# Designing an antibody against the helix-turn-helix domain of transcription factor E

A lysine sits near the end of a helix, just ahead of an acidic loop, in the helix-turn-helix domain of transcription factor E from Cenarchaeum symbiosum. An antibody Fv was designed against this site. All structures and binding outcomes here were predicted by computer rather than measured.

Target: YEDPFIRIAVMIGGDEYLKVARSLLKAEDATDEEIASSTGLRINMVRKVLYDLFGKSLISGVRVKDERKGWFVYRWRSRREEVE

Starting antibody: VH: QVQLQQSGPRLVRPSQTLSLTCAISGDSITAEYAIWSWIRQSPSRGLEWLGRTRYSTTWLNKYAVSVESRITVNPDTSRNQFTLQLNSVTPEDTALYYCARSISKNILLHAFEYWGQGTLVTVSS VL: QSALTQPASVSGSPGQSITISCTGTSSNIGGGDSVHWYQQHPDKAPKVLLYENNKRASGVSSRFSGSKSGNTASLTISGLQAEDQADYHCQSFDIIGRVVFGGGTKLTVL

In silico complex, binder last:
């Protein structure tokens, strides 16, 4: 894997981490539900990956209000530029 | 139906800034999932995506590596339009410029379904 | 150089089948990214022909079909007709969602 962010994600946890990392790079930001829908991974697996990457400072999150539901959700973003 | 109408000058001098406008009708520039791009075409390079903007809580921009130091794509919600600014142009920037819309739903990136009419821009002294 | 490689030209006679290839790398097509195909007649904007590798846009004849395997996508036109004479462009995405196009293929119907 030529991209450092992708390579690090794969080294941490293999295929599931690869799928989540690719989704974040393409979307620029995404919710856990959007990533689950895009990757076909179960929501609990996506959350596990995101929290692990967040704990390693590889991604960041912004808390935003979902206007339709009235709830707050996190939109996750890659810190790809900081990995290089 | 969504329609994209382009405007802007057709002749630009080297070292100046190329500016084009794409006016949107039939939908809002902040429409959910919409991605607003600039694409150019020349005989030597074919189709070349330059960059895009989209709205997701804030405006998110992405640019092609080849132009990222010179390009800005600016949304204008009050006029329902978006602009291309390409700084420091050379004759190599001579091309037919298109604006186009695609969508991204659940992170899935779609094709360009709507295209402007095209603007042939010549960069020459 | 275009990120995706297409033959510069292809020709065929009416009624024949032709195939246009589009070859990328593991960073785009080979990484599982979708391929879109556009048909462009002279002096007109490109229009979507196929999207998501093999899905036909509204109004597109079933004579147009697509496939993808490994780093290569293919557009096949069966029962070639005079109006199929056009430029054909493939498009995919890189790993961060930037758009990449092929160099384009001029199809001549003999």
């Amino acid at each position: 894997y030529e991209d450092p962010f992708i390579r690090i994600a794969v080294m941490i946890g293999g295929d599931e981490y690869l799928k989540v990392a690719r989704s974040l790079l393409k979307a620029e930001d995404a919710t856990d539900e959007e990533i689950a829908s895009s990757t076909g991974l179960r929501i609990n697996m996506v959350r596990k990956v995101l929290y692990d990457l967040f704990g390693k400072s590889l991604i960041s999150g912004v808390r935003v209000k979902d206007e339709r539901k009235g709830w707050f959700v996190y939109r996750w973003r890659s810190r790809r530029e900081e990995v290089e | 139906q969504v329609q994209l109408q382009q405007s802007g000058p057709r002749l630009v001098r080297p070292s100046q800034t190329l500016s084009l406008t794409c006016a949107i009708s039939g939908d809002s520039i902040t429409a959910e999932y919409a991605i607003w791009s600039w694409i150019r075409q020349s005989p030597s390079r074919g189709l070349e995506w330059l960059g895009r903007t989209r709205y997701s809580t804030t405006w998110l921009n992405k640019y092609a590596v080849s132009v990222e130091s010179r390009i800005t794509v600016n949304p204008d919600t009050s006029r329902n339009q978006f602009t291309l600014q390409l700084n420091s142009v050379t004759p190599e920037d001579t091309a037919l410029y298109y604006c186009a819309r695609s969508i991204s739903k659940n992170i899935l990136l779609h094709a360009f379904e709507y295209w402007g009419q095209g603007t042939l821009v010549t960069v020459s002294s | 150089q275009s990120a995706l490689t297409q033959p510069a030209s292809v020709s065929g006679s009416p009624g024949q089948s032709i195939t246009i290839s589009c070859t990328g790398t593991s960073s785009n097509i080979g990484g599982g990214d979708s391929v879109h195909w556009y048909q462009q007649h002279p002096d007109k904007a490109p229009k979507v022909l196929l999207y998501e590798n093999n899905k036909r846009a509204s109004g597109v004849s079933s004579r147009f079909s697509g496939s993808k395997s490994g780093n290569t996508a293919s557009l096949t036109i069966s029962g070639l007709q005079a109006e199929d004479q056009a430029d054909y462009h493939c498009q995919s995405f890189d790993i961060i969602g930037r758009v990449v196009f092929g160099g384009g293929t001029k199809l001549t119907v003999l």

H: and L: mark the heavy and light chains, and target residues have no prefix. Numbering runs sequentially along each chain.

In the starting model, the light chain met that lysine, K26, and nearby R22. CDR-H2 covered the acidic loop at E28 and D29, while CDR-H3 rested against helical residues including A27 and S38.

## The charged contacts

Step 1 combined H:E32->R, L:D33->N and L:S34->D. H:E32 had formed a salt bridge with R68 and L:D33 another with K26, while L:S34 had no steady partner. Relative to the start, predicted complex formation seemed unaffected, so nothing was kept. H:R32 faced a like charge and L:N33 only grazed K26, but new bridges from H:R54 and H:K62 to E28 may have compensated.

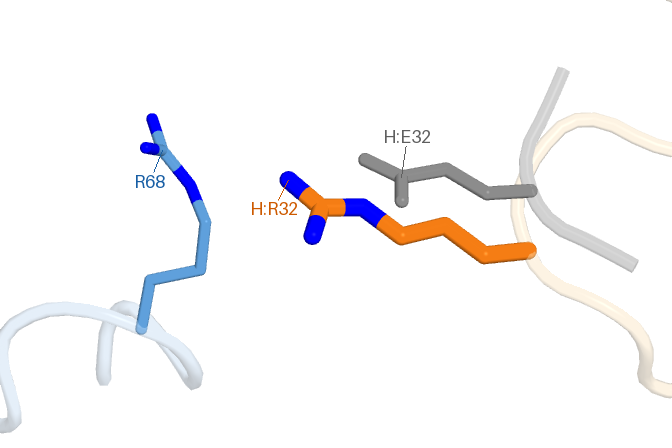
H:E32->R beside R68, with the old side chain gray, the new one orange and the target blue. In every panel, a dashed line is a polar contact in that particular model; the text follows the consensus of the predictions, so the two can differ.

Step 2 made H:R52->N, H:L109->E and L:D33->H. H:R52 had paired with E28 and L:D33 with K26; H:L109 had no lasting contact. The takeaway: predicted binding deteriorated sharply. The antibody could not be placed reliably, so blaming the two removed salt bridges is only an inference.

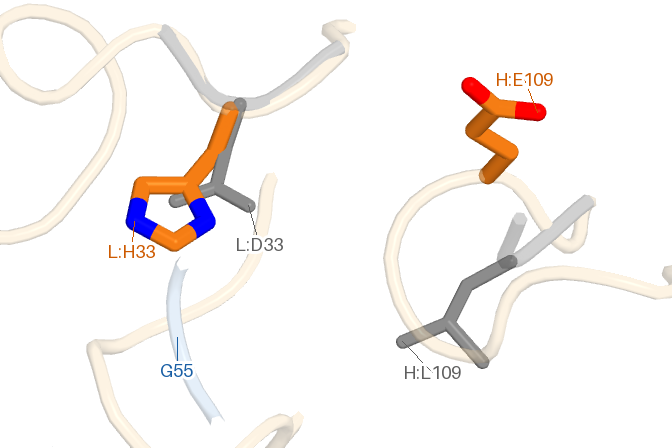
L:D33->H and H:L109->E with G55, the old binder overlaid on the new pose.

Step 3 tried H:E32->Q, H:I107->S and L:I96->N. The glutamate had bridged to R68, H:I107 had nestled among S23, A27, E34, I35 and S38, and L:I96 had lain against L25 and R80. Think of this set as a downgrade to predicted binding. No convincing pose emerged, though trading two isoleucines for polar residues plausibly cost nonpolar packing.

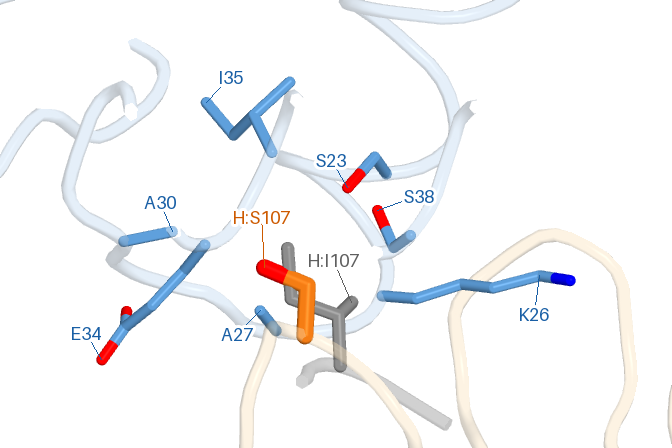
H:I107->S with surrounding residues including S23, A27, E34 and S38.

Step 4 joined H:E32->R to L:S34->P and L:V99->I. Only H:E32 had a steady partner, R68. Relative to the start, these changes seemed to slightly favor the modelled complex, and all were carried forward. H:Y33 gained packing on E34 and H:R54 a hydrogen bond to the D29 backbone, but H:R32 sat near positive R68 and H:I107 lost some packing. The contacts did not clearly explain the gain.

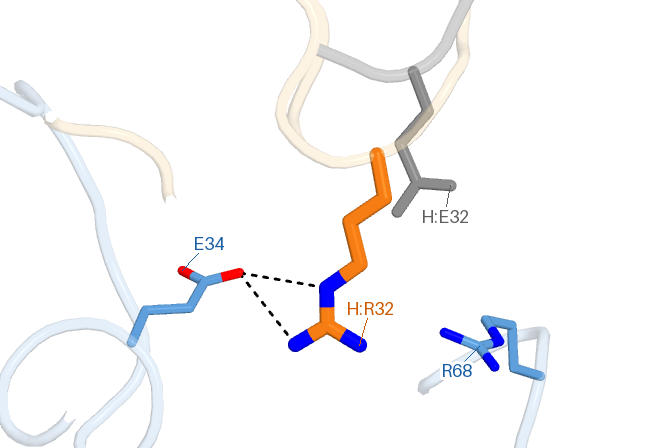
H:E32->R with E34 and R68.

## The acidic loop and CDR-L3

Step 5 brought H:R52->L, L:I96->F and L:G97->D. The arginine had bridged to E28, L:I96 had brushed L25, K26 and R80, and L:G97 had grazed K26. The upshot: predicted binding deteriorated greatly, with no dependable pose. As in step 2, E28 had lost a positive partner, a plausible cause that neither step isolated.

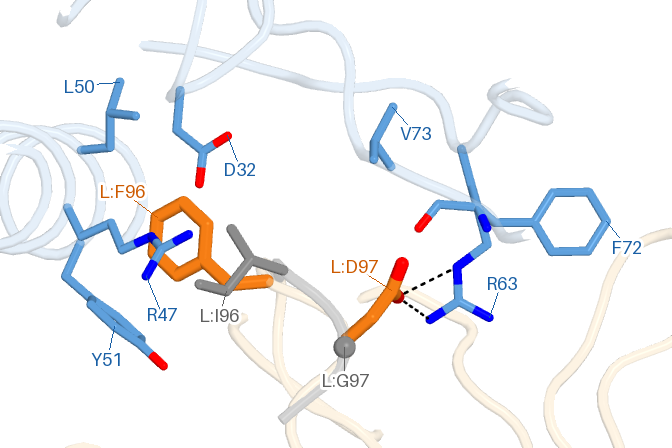
L:I96->F and L:G97->D with residues including R47, Y51 and F72, the old binder overlaid on the new pose.

Step 6 made H:R54->V, H:T57->V and L:I96->Y. H:R54 had bonded to the backbones of A27 and D29 and bridged to D29, H:T57 had touched V64, and L:I96 had skimmed L25, K26 and R80. Count this as a downgrade to expected binding. H:V57 packed against V64 and R75, and L:Y96 hydrogen-bonded to D3, but H:V54 held nothing. Valine's inability to replace the arginine's hydrogen bonds may have outweighed those additions.

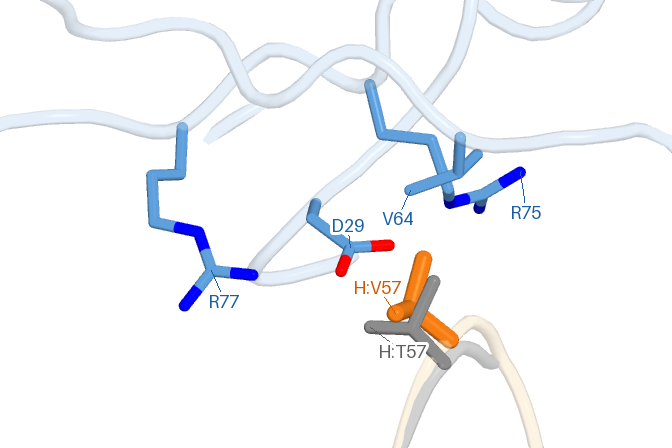
H:T57->V with D29, V64, R75 and R77.

Step 7 introduced L:P34->D and L:F93->D, at positions without steady target contact. Relative to the best design so far, the pair seemed to strongly favor the predicted complex, and both were kept. L:D93 lay against K26 and formed a salt bridge with it, while L:D34 found no partner. Giving the lysine another carboxylate was the likeliest reason, although L:D93 was never introduced alone.

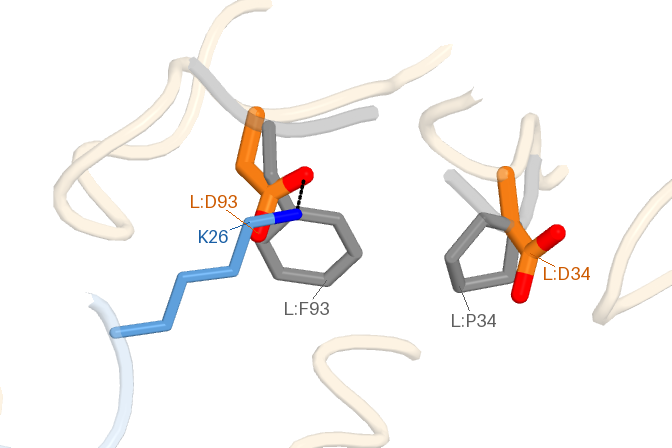
L:F93->D and L:P34->D with K26.

## CDR-H3 against the helices

Step 8 combined H:A31->Y, H:R54->V and H:I107->K. The alanine had grazed R68, the arginine had held the A27 and D29 backbones, and the isoleucine had covered A27 and E34. The takeaway: computed binding fell steeply. None of the new side chains made steady contact, and the bridge from H:R52 to E28 vanished. Losing backbone bonds and nonpolar packing together probably loosened the fit.

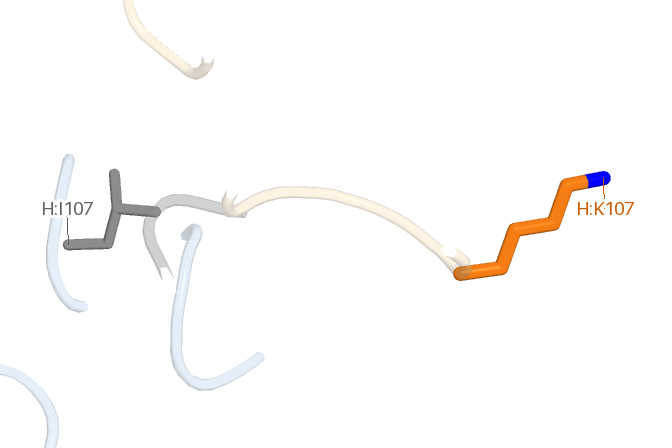
H:I107->K, the old binder overlaid on the new pose, with no target residue near enough to draw.

Step 9 tried H:I107->K, H:L108->Q and L:I96->Y. H:I107 had rested on A27 and E34, H:L108 on S23, K26, A27 and S38, and L:I96 lightly on L25, K26 and R80. Think of these as a predicted downgrade. H:K107 moved to S37, S38 and T39, H:Q108 lost contact, and L:Y96 bonded to D3 and R80. Uncovering A27 may have cost more than the new bonds returned.

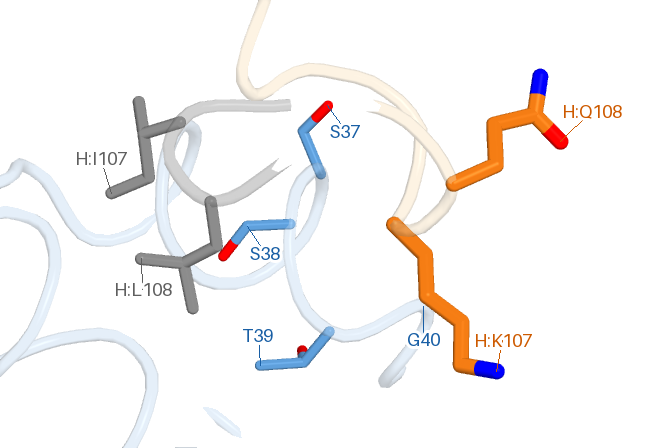
H:I107->K and H:L108->Q with S37 through G40, the old binder overlaid on the new pose.

Step 10 made H:A34->K, H:N106->S and H:L108->N. H:A34 had no steady partner, H:N106 had touched S38, and H:L108 had spanned S23, K26, A27 and S38. Against the best design so far, modelled complex formation seemed unchanged, and the set was dropped. H:K34 stayed unengaged, H:S106 still met S38, and H:N108 hydrogen-bonded to S23 and the A27 backbone, perhaps making up for the leucine's packing.

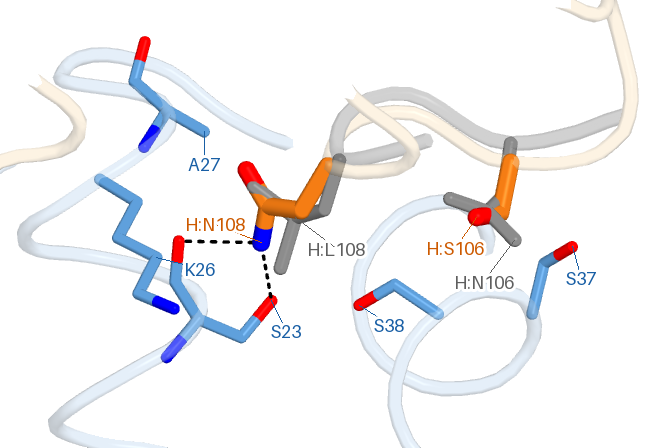
H:L108->N and H:N106->S with S23, K26, A27, S37 and S38.

## CDR-H1 and the light chain around K26

Step 11 brought H:R32->E, H:S104->A and L:D93->E. H:R32 had leaned on R68, H:S104 had no regular contact, and L:D93 had bridged to K26. The result: predicted binding deteriorated. H:E32 paired with K69 and H:A104 brushed S37 and S38, but L:E93 touched K26 without a salt bridge, and H:R52 lost its bridge to E28. Glutamate's extra carbon may have misplaced the charge at L:93.

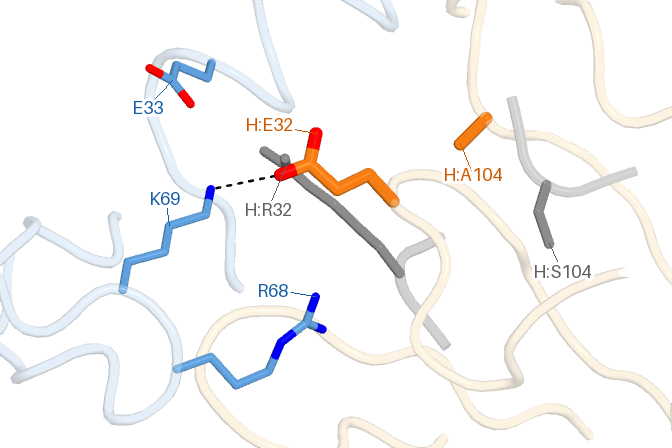
H:R32->E and H:S104->A with E33, R68 and K69.

Step 12 paired H:R32->G with L:I96->V, trimming the residue against R68 and the one skimming L25, K26 and R80. Consider it neutral for predicted binding; neither change was kept. The H:G32 backbone bonded to R68, and L:V96 retained the same light contacts. Neither larger side chain appeared essential.

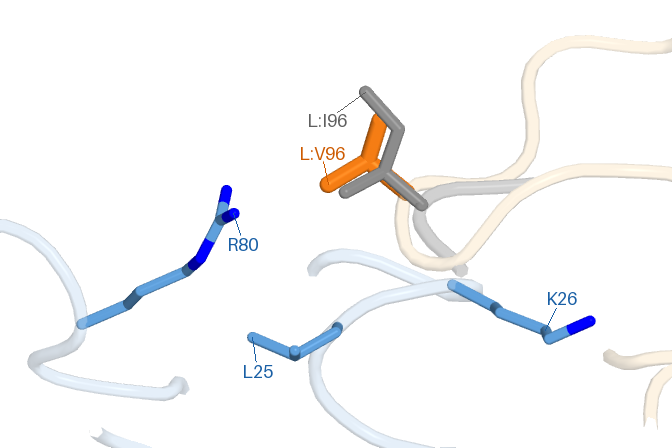
L:I96->V with L25, K26 and R80.

Step 13 combined H:R32->E, L:G31->D and L:D33->E. H:R32 had met R68, L:G31 had grazed R22, and L:D33 had bridged to R22 and K26. Relative to the best design so far, computed complex formation seemed unaffected, so that design stood. L:D31 gained a bridge to R22 and L:E33 kept both pairings. However, H:E32 approached negative E33 and H:R52 lost its E28 bridge, possibly cancelling any benefit.

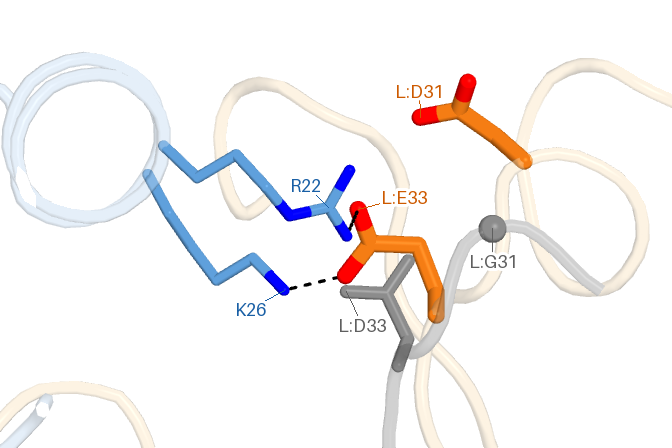
L:D33->E and L:G31->D with R22 and K26.

Step 14 made H:R32->E and H:Y33->K, where the arginine had lain against R68 and the tyrosine had just reached E34. The takeaway: predicted binding held steady, and the pair was left behind. H:E32 only brushed R68 and K69, and H:K33 only S37, suggesting that this edge contributed little.

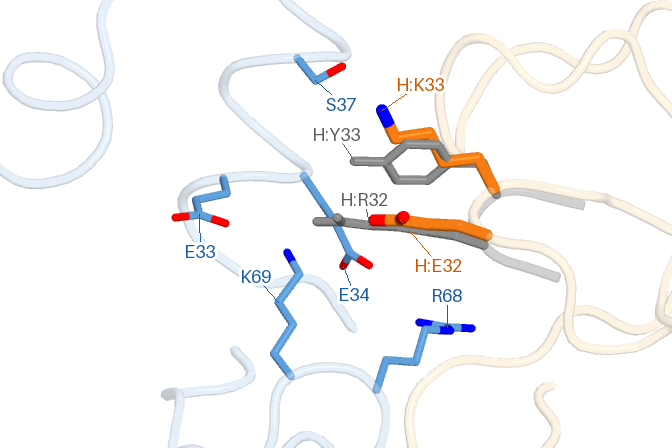
H:R32->E and H:Y33->K with E33, E34, S37, R68 and K69.

## The light-chain loops and the flanks of CDR-H3

Step 15 tried L:D33->S and L:G97->Q. The aspartate had paired with R22 and K26, and the glycine had sat at the edge of K26. Think of this as a large downgrade to predicted binding. With no trustworthy pose, the cause stayed uncertain: serine may have been too short to hold K26, or glutamine may have crowded the loop.

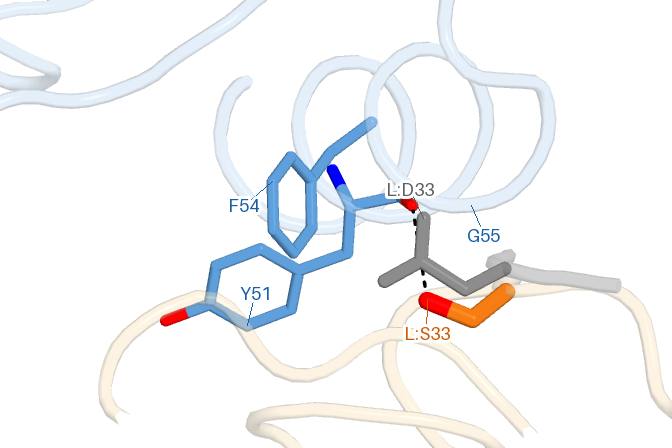
L:D33->S with Y51, F54 and G55, the old binder overlaid on the new pose.

Step 16 introduced H:K105->Q, L:D94->W and L:I96->Y. The old contacts were all faint: H:K105 with S37, L:D94 with K26, and L:I96 with L25, K26 and R80. Relative to the best design so far, the set seemed to strongly disfavor the modelled complex. H:Q105 bonded to S37 through its backbone and L:Y96 to D3, L25 and R80, while L:W94 hardly met K26. The pose shifted and the H:R52 bridge to E28 broke, perhaps to accommodate two bulky rings.

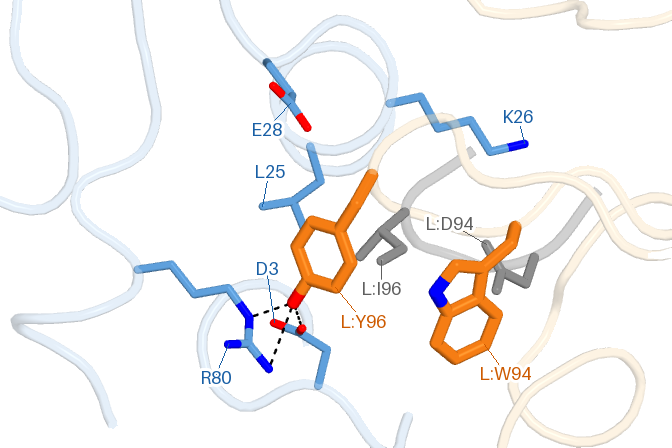
L:I96->Y and L:D94->W with D3, L25, K26, E28 and R80.

Step 17 combined H:S104->P, H:H110->T and L:D33->N. Neither heavy-chain residue had steady contact, while L:D33 had bridged to R22 and K26. The upshot: predicted binding improved, and all three were kept. L:N33 hydrogen-bonded to K26, and H:K62 gained a bond to that lysine's backbone. H:P104 and H:T110 remained unengaged, so contacts explained little, though proline may have helped set the shape of CDR-H3.

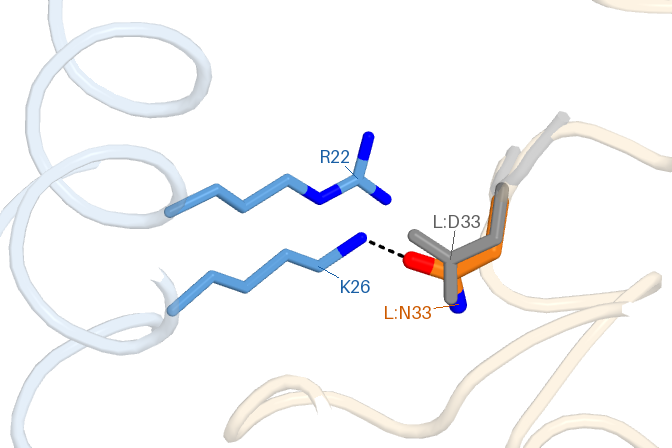
L:D33->N with R22 and K26.

## The whole interface

Step 17 gave the best design overall, with a confidently modelled interface and far better predicted binding than the start. It carried H:E32->R, H:S104->P, H:H110->T, L:D33->N, L:S34->D, L:F93->D and L:V99->I.

Final antibody: VH: QVQLQQSGPRLVRPSQTLSLTCAISGDSITARYAIWSWIRQSPSRGLEWLGRTRYSTTWLNKYAVSVESRITVNPDTSRNQFTLQLNSVTPEDTALYYCARSIPKNILLTAFEYWGQGTLVTVSS VL: QSALTQPASVSGSPGQSITISCTGTSSNIGGGNDVHWYQQHPDKAPKVLLYENNKRASGVSSRFSGSKSGNTASLTISGLQAEDQADYHCQSDDIIGRIVFGGGTKLTVL

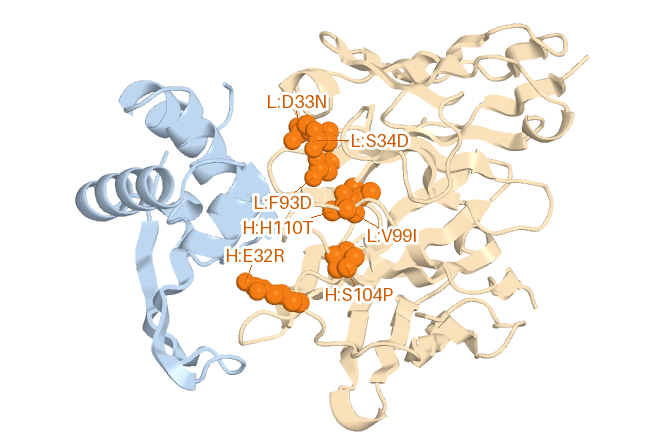
The final complex, with the target pale blue, the binder pale orange and side chains that differ from the start as orange spheres.

The predictions favored surrounding K26 with well-placed polar partners: aspartate at L:93, and aspartate, glutamate or asparagine at L:33. At the acidic loop, they favored arginines at H:52 and H:54 to meet E28 and the nearby backbone, supported by H:K62. Around A27, they favored isoleucine at H:107 beside either leucine or a hydrogen-bonding asparagine at H:108. H:32 accepted either charge or glycine.

The choices to avoid, each seen only alongside other changes, were replacing either CDR-H2 arginine, serine or lysine at H:107, serine or histidine at L:33, and glutamate at L:93. At L:96, the predictions favored isoleucine or valine: every design with an aromatic ring there fared worse, even when it made new hydrogen bonds.